# A minibinder on the helical face of a Bacillaceae group-specific protein

The surface this binder covers is mostly helical, with a stretch of aromatic side chains bordered by acidic ones. It belongs to a group-specific protein from Bacillaceae, and the sequence here may be one domain of it. The binder has 68 residues and lies against this face with its first and third helices.

Target: MSTEKEAVGEYIRNLQGKGFQFKEDAIGFIYFGMDYANANEKLVKIAIEMTLKVQKRFDGSFYLSLLETLKSENIQDKREAYQFIKQKQLL

Starting binder: SPTREEQSYENLKILAEKFKALKKGELSPAEIEEVYEFLQEFLKKNPPYAKELSKYFNKILKEVKARQ

Co-folded model of the target and the binder:
Amino acid sequence: MSTEKEAVGEYIRNLQGKGFQFKEDAIGFIYFGMDYANANEKLVKIAIEMTLKVQKRFDGSFYLSLLETLKSENIQDKREAYQFIKQKQLL
Amino acid sequence: SPTREEQSYENLKILAEKFKALKKGELSPAEIEEVYEFLQEFLKKNPPYAKELSKYFNKILKEVKARQ
């Protein structure tokens, strides 16, 4: 599990080490979403984790949409995000 | 030289800042055209996520137009 202090880049490297596939520019695209949605790194990592759980791969469109939604709903932790996703029947 | 993560972020950081400025409505029509041209030059490199980036540019333009 990612810790709250782990940087997004380190988090992605750890996922790659576990066999998850990311395109070369994925980290830049992930930071694009973070900056655009005005989200912190904790929320970004939650959105990445949930995207992988729901889509079984890193789907960029799903990531951006989920990140924006979590930010607009003021969801701040993984338990809330998980409940939100279950409520929307994405799991 | 920057790490792989820093290099990837740098490649899109400028675009994110331009998209945010566009969304805030702080750009003149000429500046909006500059963002469009910057995006088109970036997309010529056929980067990953090109479709996602184009979609979000158009979404932002639609939102800005709706406020006028």

All structures and all gains or losses in binding are computed predictions, unchecked by experiment. Each variant is built on the current lead, initially the starting binder, and compared with it.

## The aromatic face and its Asp25 edge

The first edit is Ala16 to Phe, in binder helix 1, where the alanine rests against target Phe32 and Asp35. By the model, this variant is less likely to bind, and it is set aside. It has no reliable placement on the target, probably because a ring cannot fit where a methyl group sat.

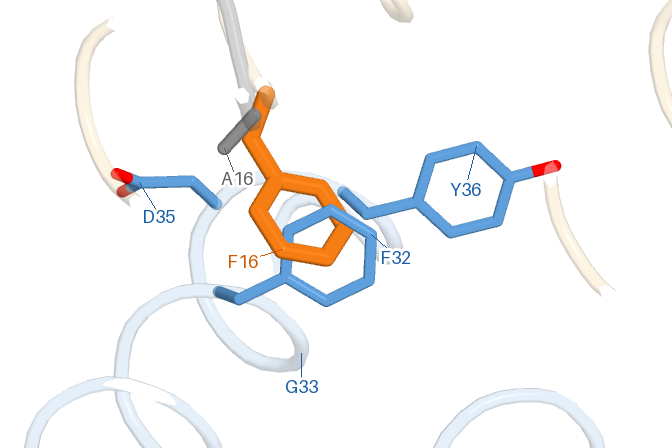
Ala16 to Phe, laid onto the earlier pose, with the old side chain gray, the new one orange and target residues including Phe32, Asp35 and Tyr36 blue. The close-ups each come from a single predicted structure, whose polar contacts are dashed; the text follows the consensus of the predictions, so the two can differ.

In helix 3, Tyr49 to Val is paired with Leu53 to Trp. The tyrosine touches target Lys23, Ala26, Phe29, Phe58 and Gly60, and the leucine lies on target Phe29 and Phe32. Binding is predicted to be less likely, so neither edit stays. The complex is too uncertain to read. Valine may leave a gap or tryptophan may crowd the phenylalanines, but the two effects cannot be separated.

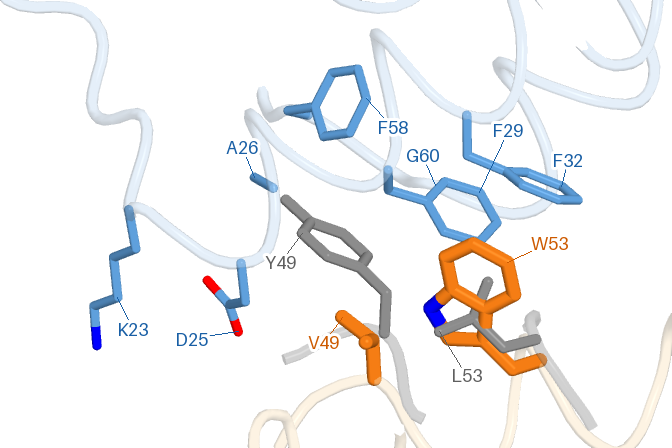
Tyr49 to Val and Leu53 to Trp, near target Phe29, Phe32 and Phe58.

Pro48 to Gly changes a helix 3 residue that leans on target Asp25. The variant is far more likely to bind, by the model, and becomes the current lead. Glycine itself only grazes Asp25, but binder Tyr49 now settles against that aspartate, while binder Tyr9 and Lys55 reach target Met1 and Ser61, respectively. Proline restricts the backbone, so the likely gain is freedom for the neighbouring residues to seat themselves.

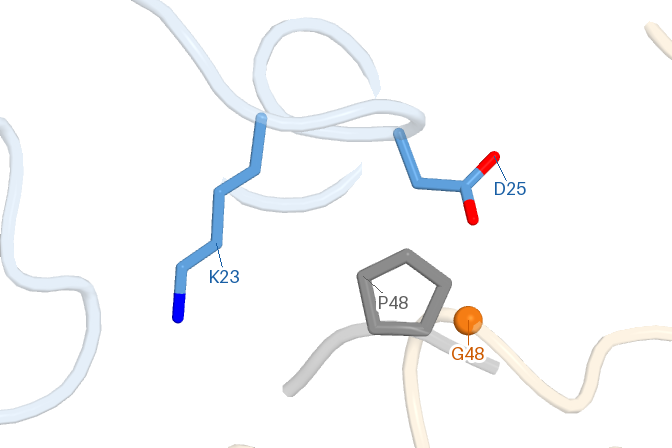
Pro48 to Gly, beside target Lys23 and Asp25.

With Gly48 in place, Leu15 to Phe comes with Tyr49 to Gln. Leu15, in helix 1, contacts target Phe32, and Tyr49 now covers target Asp25, Gly28 and Phe29. The model finds binding far less likely, and the pair is dropped. The binder shifts: Phe15 still meets Phe32, but Gln49 hardly reaches Asp25. Binder Tyr56 gains a hydrogen bond to target Tyr36, while binder Tyr9 and Lys20 lose target Met1 and Asn38. Either added bulk at 15 or altered packing at 49 could be responsible.

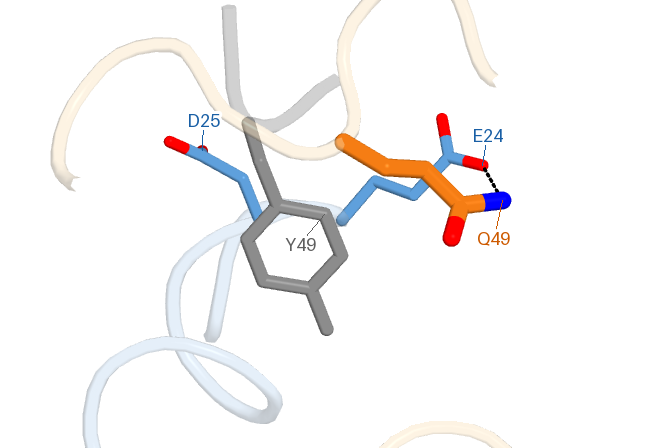
Tyr49 to Gln near target Glu24 and Asp25, with the old binder laid onto the new pose.

Next, Leu12 to Val accompanies Tyr49 to Gly. Leu12 sits in helix 1 over target Gly28 and Phe32, next to the patch that Tyr49 covers. This variant is about as likely to bind, by the model, and the current lead stands. The binder moves, bringing Val12 against target Phe32, Asp35 and Tyr36, and its Phe42 onto Phe32. Binder Tyr9 trades target Met1, Gly28 and Tyr31 for Asp35. The backbones of binder Gly49 and Ala50 hydrogen-bond to target Asp25, so a different set of contacts seems to compensate for the lost ring.

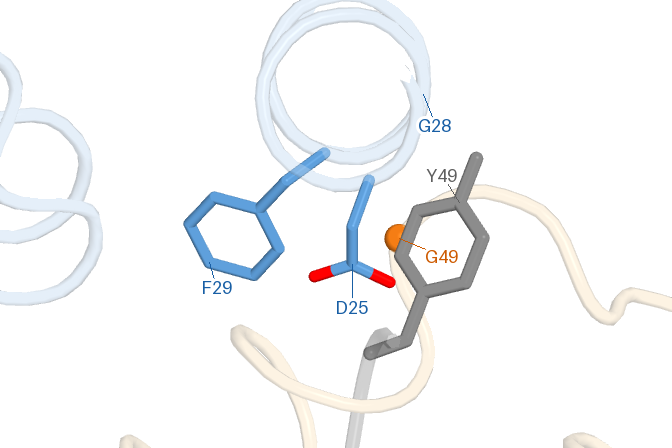
Tyr49 to Gly, opposite target Asp25, Gly28 and Phe29.

## Around target Tyr31 and Tyr36

Tyr9 to Glu and Tyr56 to Leu remove a ring from each contacting helix. Tyr9 lies on target Met1, Gly28 and Tyr31, while Tyr56 touches target Tyr36 and Leu64 and hydrogen-bonds to Glu68. The predicted chance of binding is essentially unchanged, and the edits are not kept. Glu9 finds no lasting partner, binder Glu5 comes near the like charge of target Glu24, and binder Lys55 leaves target Ser61. Leu56 nestles against target Phe32, Tyr36 and Leu64, which may offset those costs.

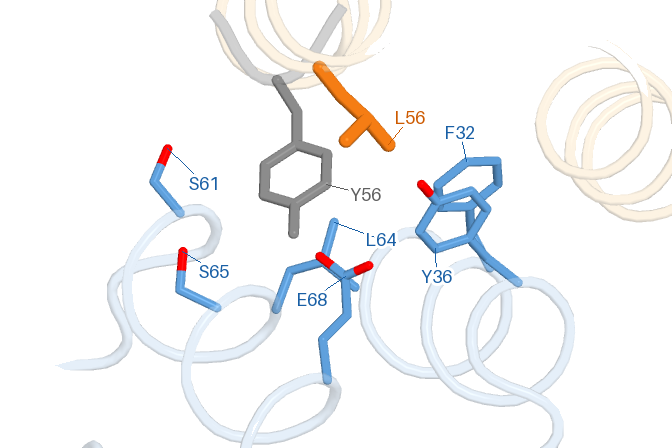
Tyr56 to Leu, among target Phe32, Tyr36, Leu64 and Glu68.

Leu12 to Met puts a longer, unbranched chain where leucine meets target Gly28 and Phe32. By the model, binding becomes much less likely, so leucine stays. Methionine keeps Phe32 but touches target Tyr31 in place of Gly28. Binder Tyr9 also loses Gly28, and binder Lys20 loses its hydrogen bonds to target Asp35 and Asn38. A glycine leaves a shallow hollow on a helix surface, and leucine probably fits this one better.

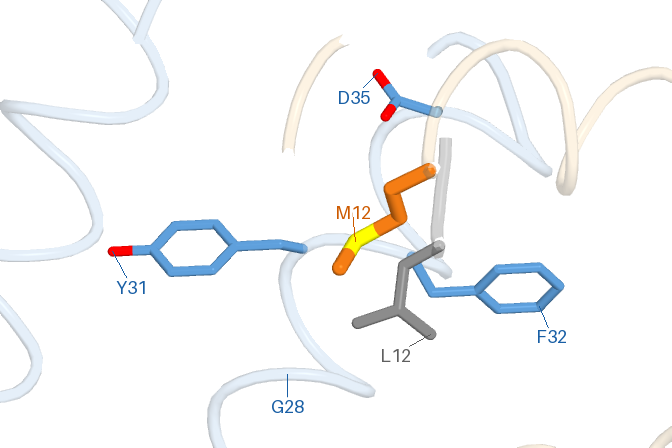
Leu12 to Met, over target Gly28, Tyr31 and Phe32.

Further along helix 1 is Lys20 to Leu. The lysine lies along target Tyr36 and hydrogen-bonds to target Asn38 and the Asp35 backbone. The model rates the variant about equally likely to bind, leaving the current lead in place. Leucine retains only the Tyr36 contact, which suggests that a nonpolar chain can do without the hydrogen bonds here.

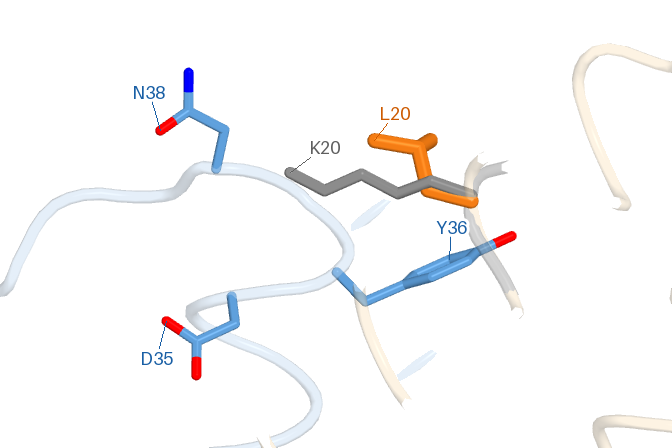
Lys20 to Leu, beside target Asp35, Tyr36 and Asn38.

Lys13 to Arg alters a helix 1 residue resting on target Asp35. Predicted binding is no more or less likely to any clear degree, and lysine is retained. Arginine makes the same contact with the same charge, so the aspartate presumably sees little difference.

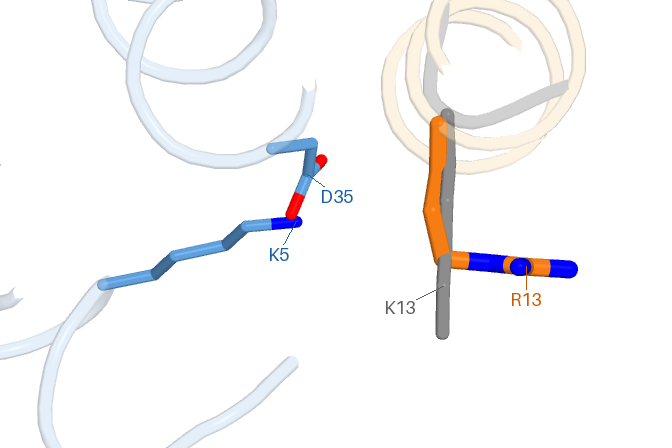
Lys13 to Arg, with target Lys5 and Asp35.

## Along the target helix bearing Phe32

Ala16 to Leu tests an aliphatic side chain where the current lead's alanine touches target Phe32, Asp35 and Tyr36. This variant is far less likely to bind, by the model, and is discarded. No dependable complex emerges. As with phenylalanine, size is the probable obstacle, even though leucine ordinarily suits aromatic neighbours.

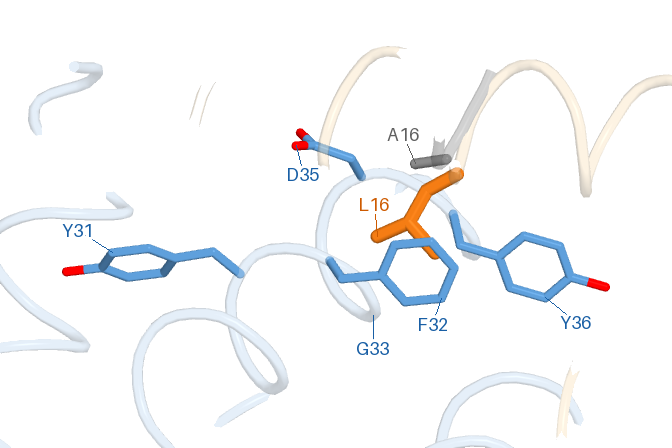
Ala16 to Leu, laid onto the earlier pose near target Phe32, Asp35 and Tyr36.

In helix 3, Tyr49 to Arg is combined with Lys59 to Tyr. Tyr49 covers target Asp25, Gly28 and Phe29, whereas Lys59 only brushes target Ser65. The computed likelihood of binding falls sharply, and both edits are dropped. One might expect arginine to pair with Asp25, but there is no trustworthy structure to show it. Losing the tyrosine's packing is a plausible cause, though the edit at 59 may contribute.

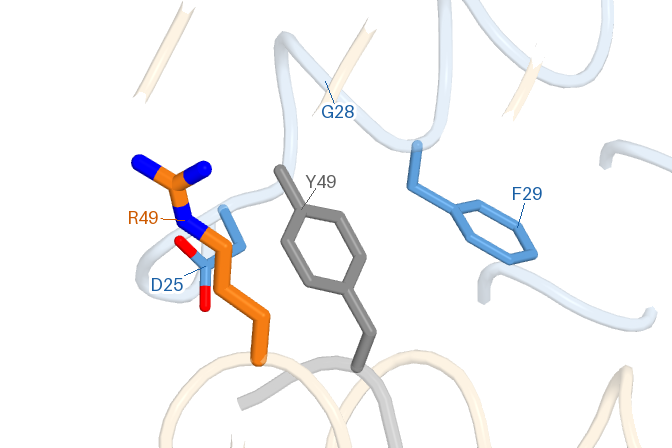
Tyr49 to Arg, laid onto the earlier pose by target Asp25, Gly28 and Phe29.

Lys13 to Leu and Lys20 to Ala take two positive charges from helix 1. Both lysines contact target Asp35, and Lys20 also reaches target Tyr36 and Asn38. By the model, the result is far less likely to bind, so the lysines remain. Leu13 still touches Asp35 and Ala20 still touches Tyr36, and binder Tyr56 picks up target Ser65, but the hydrogen bonds from position 20 are gone. Leucine at 20 lost those without penalty, so suspicion falls on alanine's shortness, the edit at 13, or the combined loss of charge near an acidic surface.

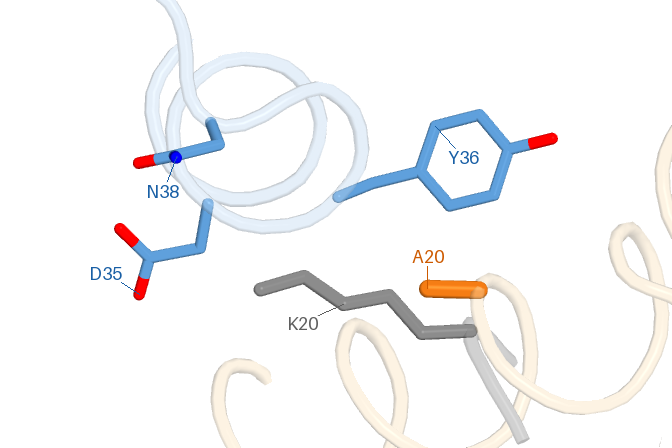
Lys20 to Ala, facing target Asp35, Tyr36 and Asn38.

Ala16 to Tyr offers a ring with a hydroxyl in place of the methyl against target Phe32, Asp35 and Tyr36. The model makes binding much less likely, and alanine is kept. The binder cannot be placed with confidence. Three larger residues now point the same way: the helices apparently approach too closely here for a bulky side chain.

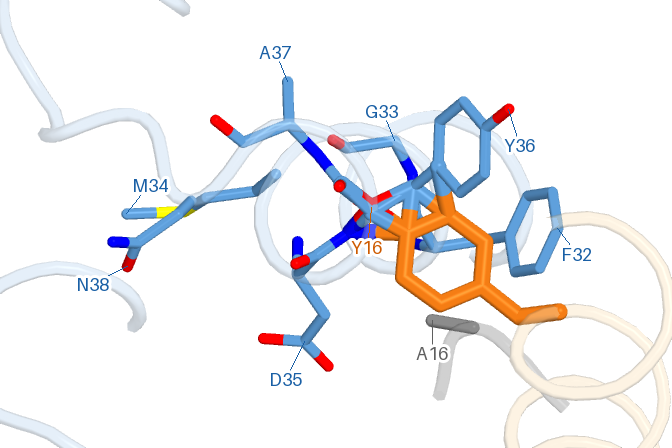
Ala16 to Tyr, along the target stretch from Phe32 to Asn38.

One helical turn on, Phe19 to Leu replaces a ring that spans target Phe32 and Tyr36. Binding is far less likely in the prediction, and the edit is rejected. With no well-defined complex, the reason is an inference, but leucine probably lacks the reach and flat surface to engage both target rings.

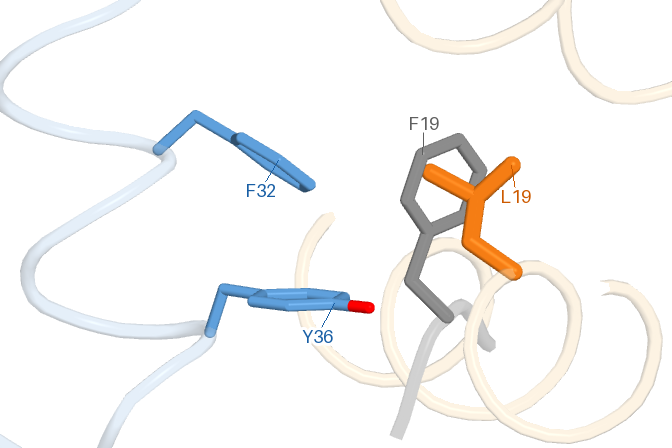
Phe19 to Leu, with target Phe32 and Tyr36.

Leu12 to Ile keeps the volume of the residue over target Gly28 and Phe32 but moves its branch point. The variant is much less likely to bind, by the model, and is not carried forward. Isoleucine touches the same two residues, and the only contact lost is between binder Tyr9 and target Met1. That hardly explains so large a drop. Fine shape may matter, though the similarly branched valine was tolerated alongside Gly49 in a shifted pose.

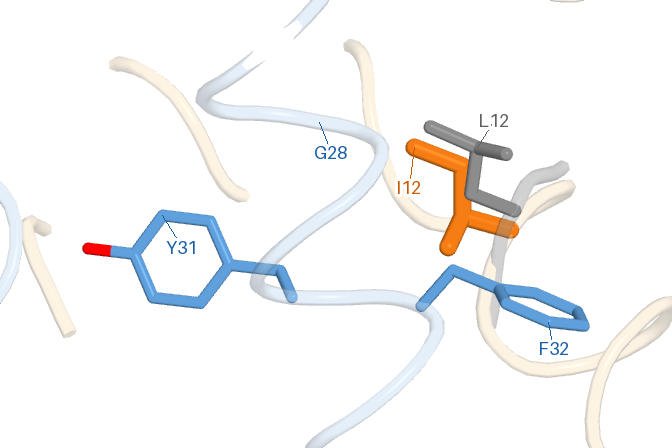
Leu12 to Ile, over target Gly28, Tyr31 and Phe32.

## The flank from target Asp59 to Glu68

Glu52 to Leu and Tyr56 to Gln lie a turn apart in helix 3. Glu52 rests on target Phe29 and Gly60, close to the like charge of target Asp59, while Tyr56 contacts target Tyr36, Leu64 and Glu68. By the model, this variant is more likely to bind, and it becomes the current lead. Leu52 keeps Phe29 and Gly60, and Gln56 keeps only Leu64. Binder Lys20 loses its bond to the target Asp35 backbone, and binder Tyr49 and Lys55 lose packing against target Phe29 and Ser61. Relief of charge repulsion at a nonpolar contact is an attractive explanation, but neither edit is tested alone.

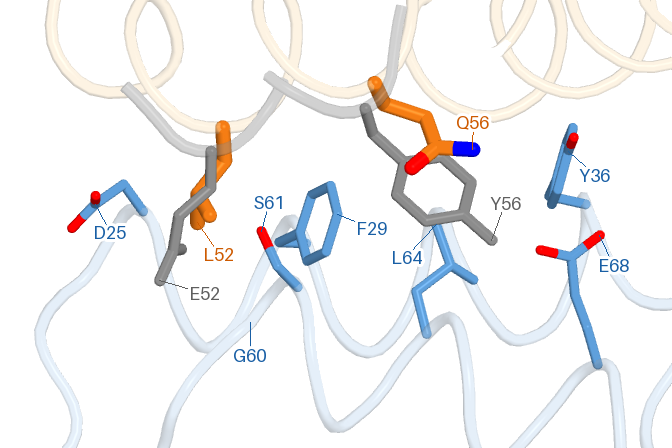
Glu52 to Leu and Tyr56 to Gln, near target Phe29, Tyr36, Gly60, Leu64 and Glu68.

On that background come Lys20 to Met and Lys23 to Ser, both in helix 1. Lys20 touches target Tyr36 and hydrogen-bonds to Asn38, and binder Lys23 forms a salt bridge with target Glu68. The model judges binding about as likely as before, so the current lead holds. Met20 stays on Tyr36, which Ser23 just skims. Binder Lys59 now pairs with Glu68, perhaps making up for the lost bridge.

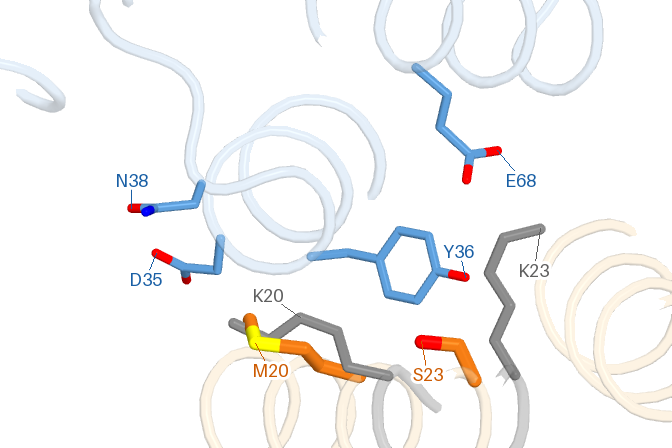
Lys20 to Met and Lys23 to Ser, with target Tyr36, Asn38 and Glu68.

## The whole interface

The best design in the series carries Pro48 to Gly, Glu52 to Leu and Tyr56 to Gln. By the model, it is far more likely to bind than the starting binder, and its interface is predicted with confidence.

Final binder: SPTREEQSYENLKILAEKFKALKKGELSPAEIEEVYEFLQEFLKKNPGYAKLLSKQFNKILKEVKARQ

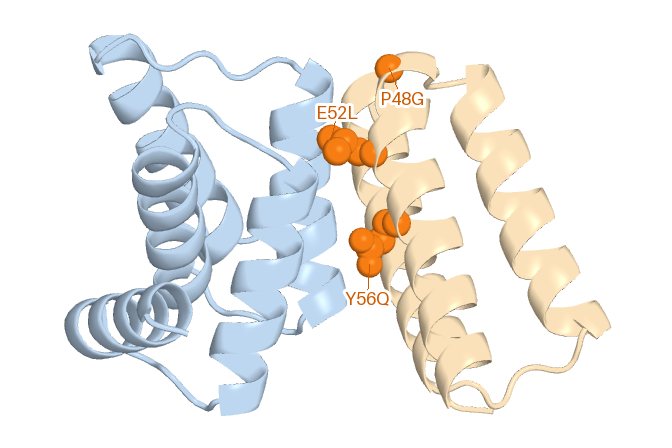
The final complex, with the target pale blue, the binder pale orange and side chains that differ from the start as orange spheres.

The predictions favor a closely fitted nonpolar core over target Gly28, Phe29, Phe32 and Tyr36. On binder helix 1, that means leucine at 12, a small alanine at 16 and an aromatic ring at 19, each supported by single edits. Binder Leu15, Leu53 and Ile60 complete the core, though their roles rest mainly on modelled contacts.

On helix 3, they favor glycine over proline at 48, and leucine at 52 together with glutamine at 56. Tyrosine is the safest choice at 49, although every replacement came with a second edit and the glycine variant held level. The rim is more forgiving: position 13 takes lysine or arginine, position 20 takes a long chain against target Tyr36, and a lysine at either 23 or 59 can pair with target Glu68.

The predictions argue against bulk at binder position 16, methionine or isoleucine at 12, leucine at 19, and replacing the lysines at 13 and 20 together with leucine and alanine.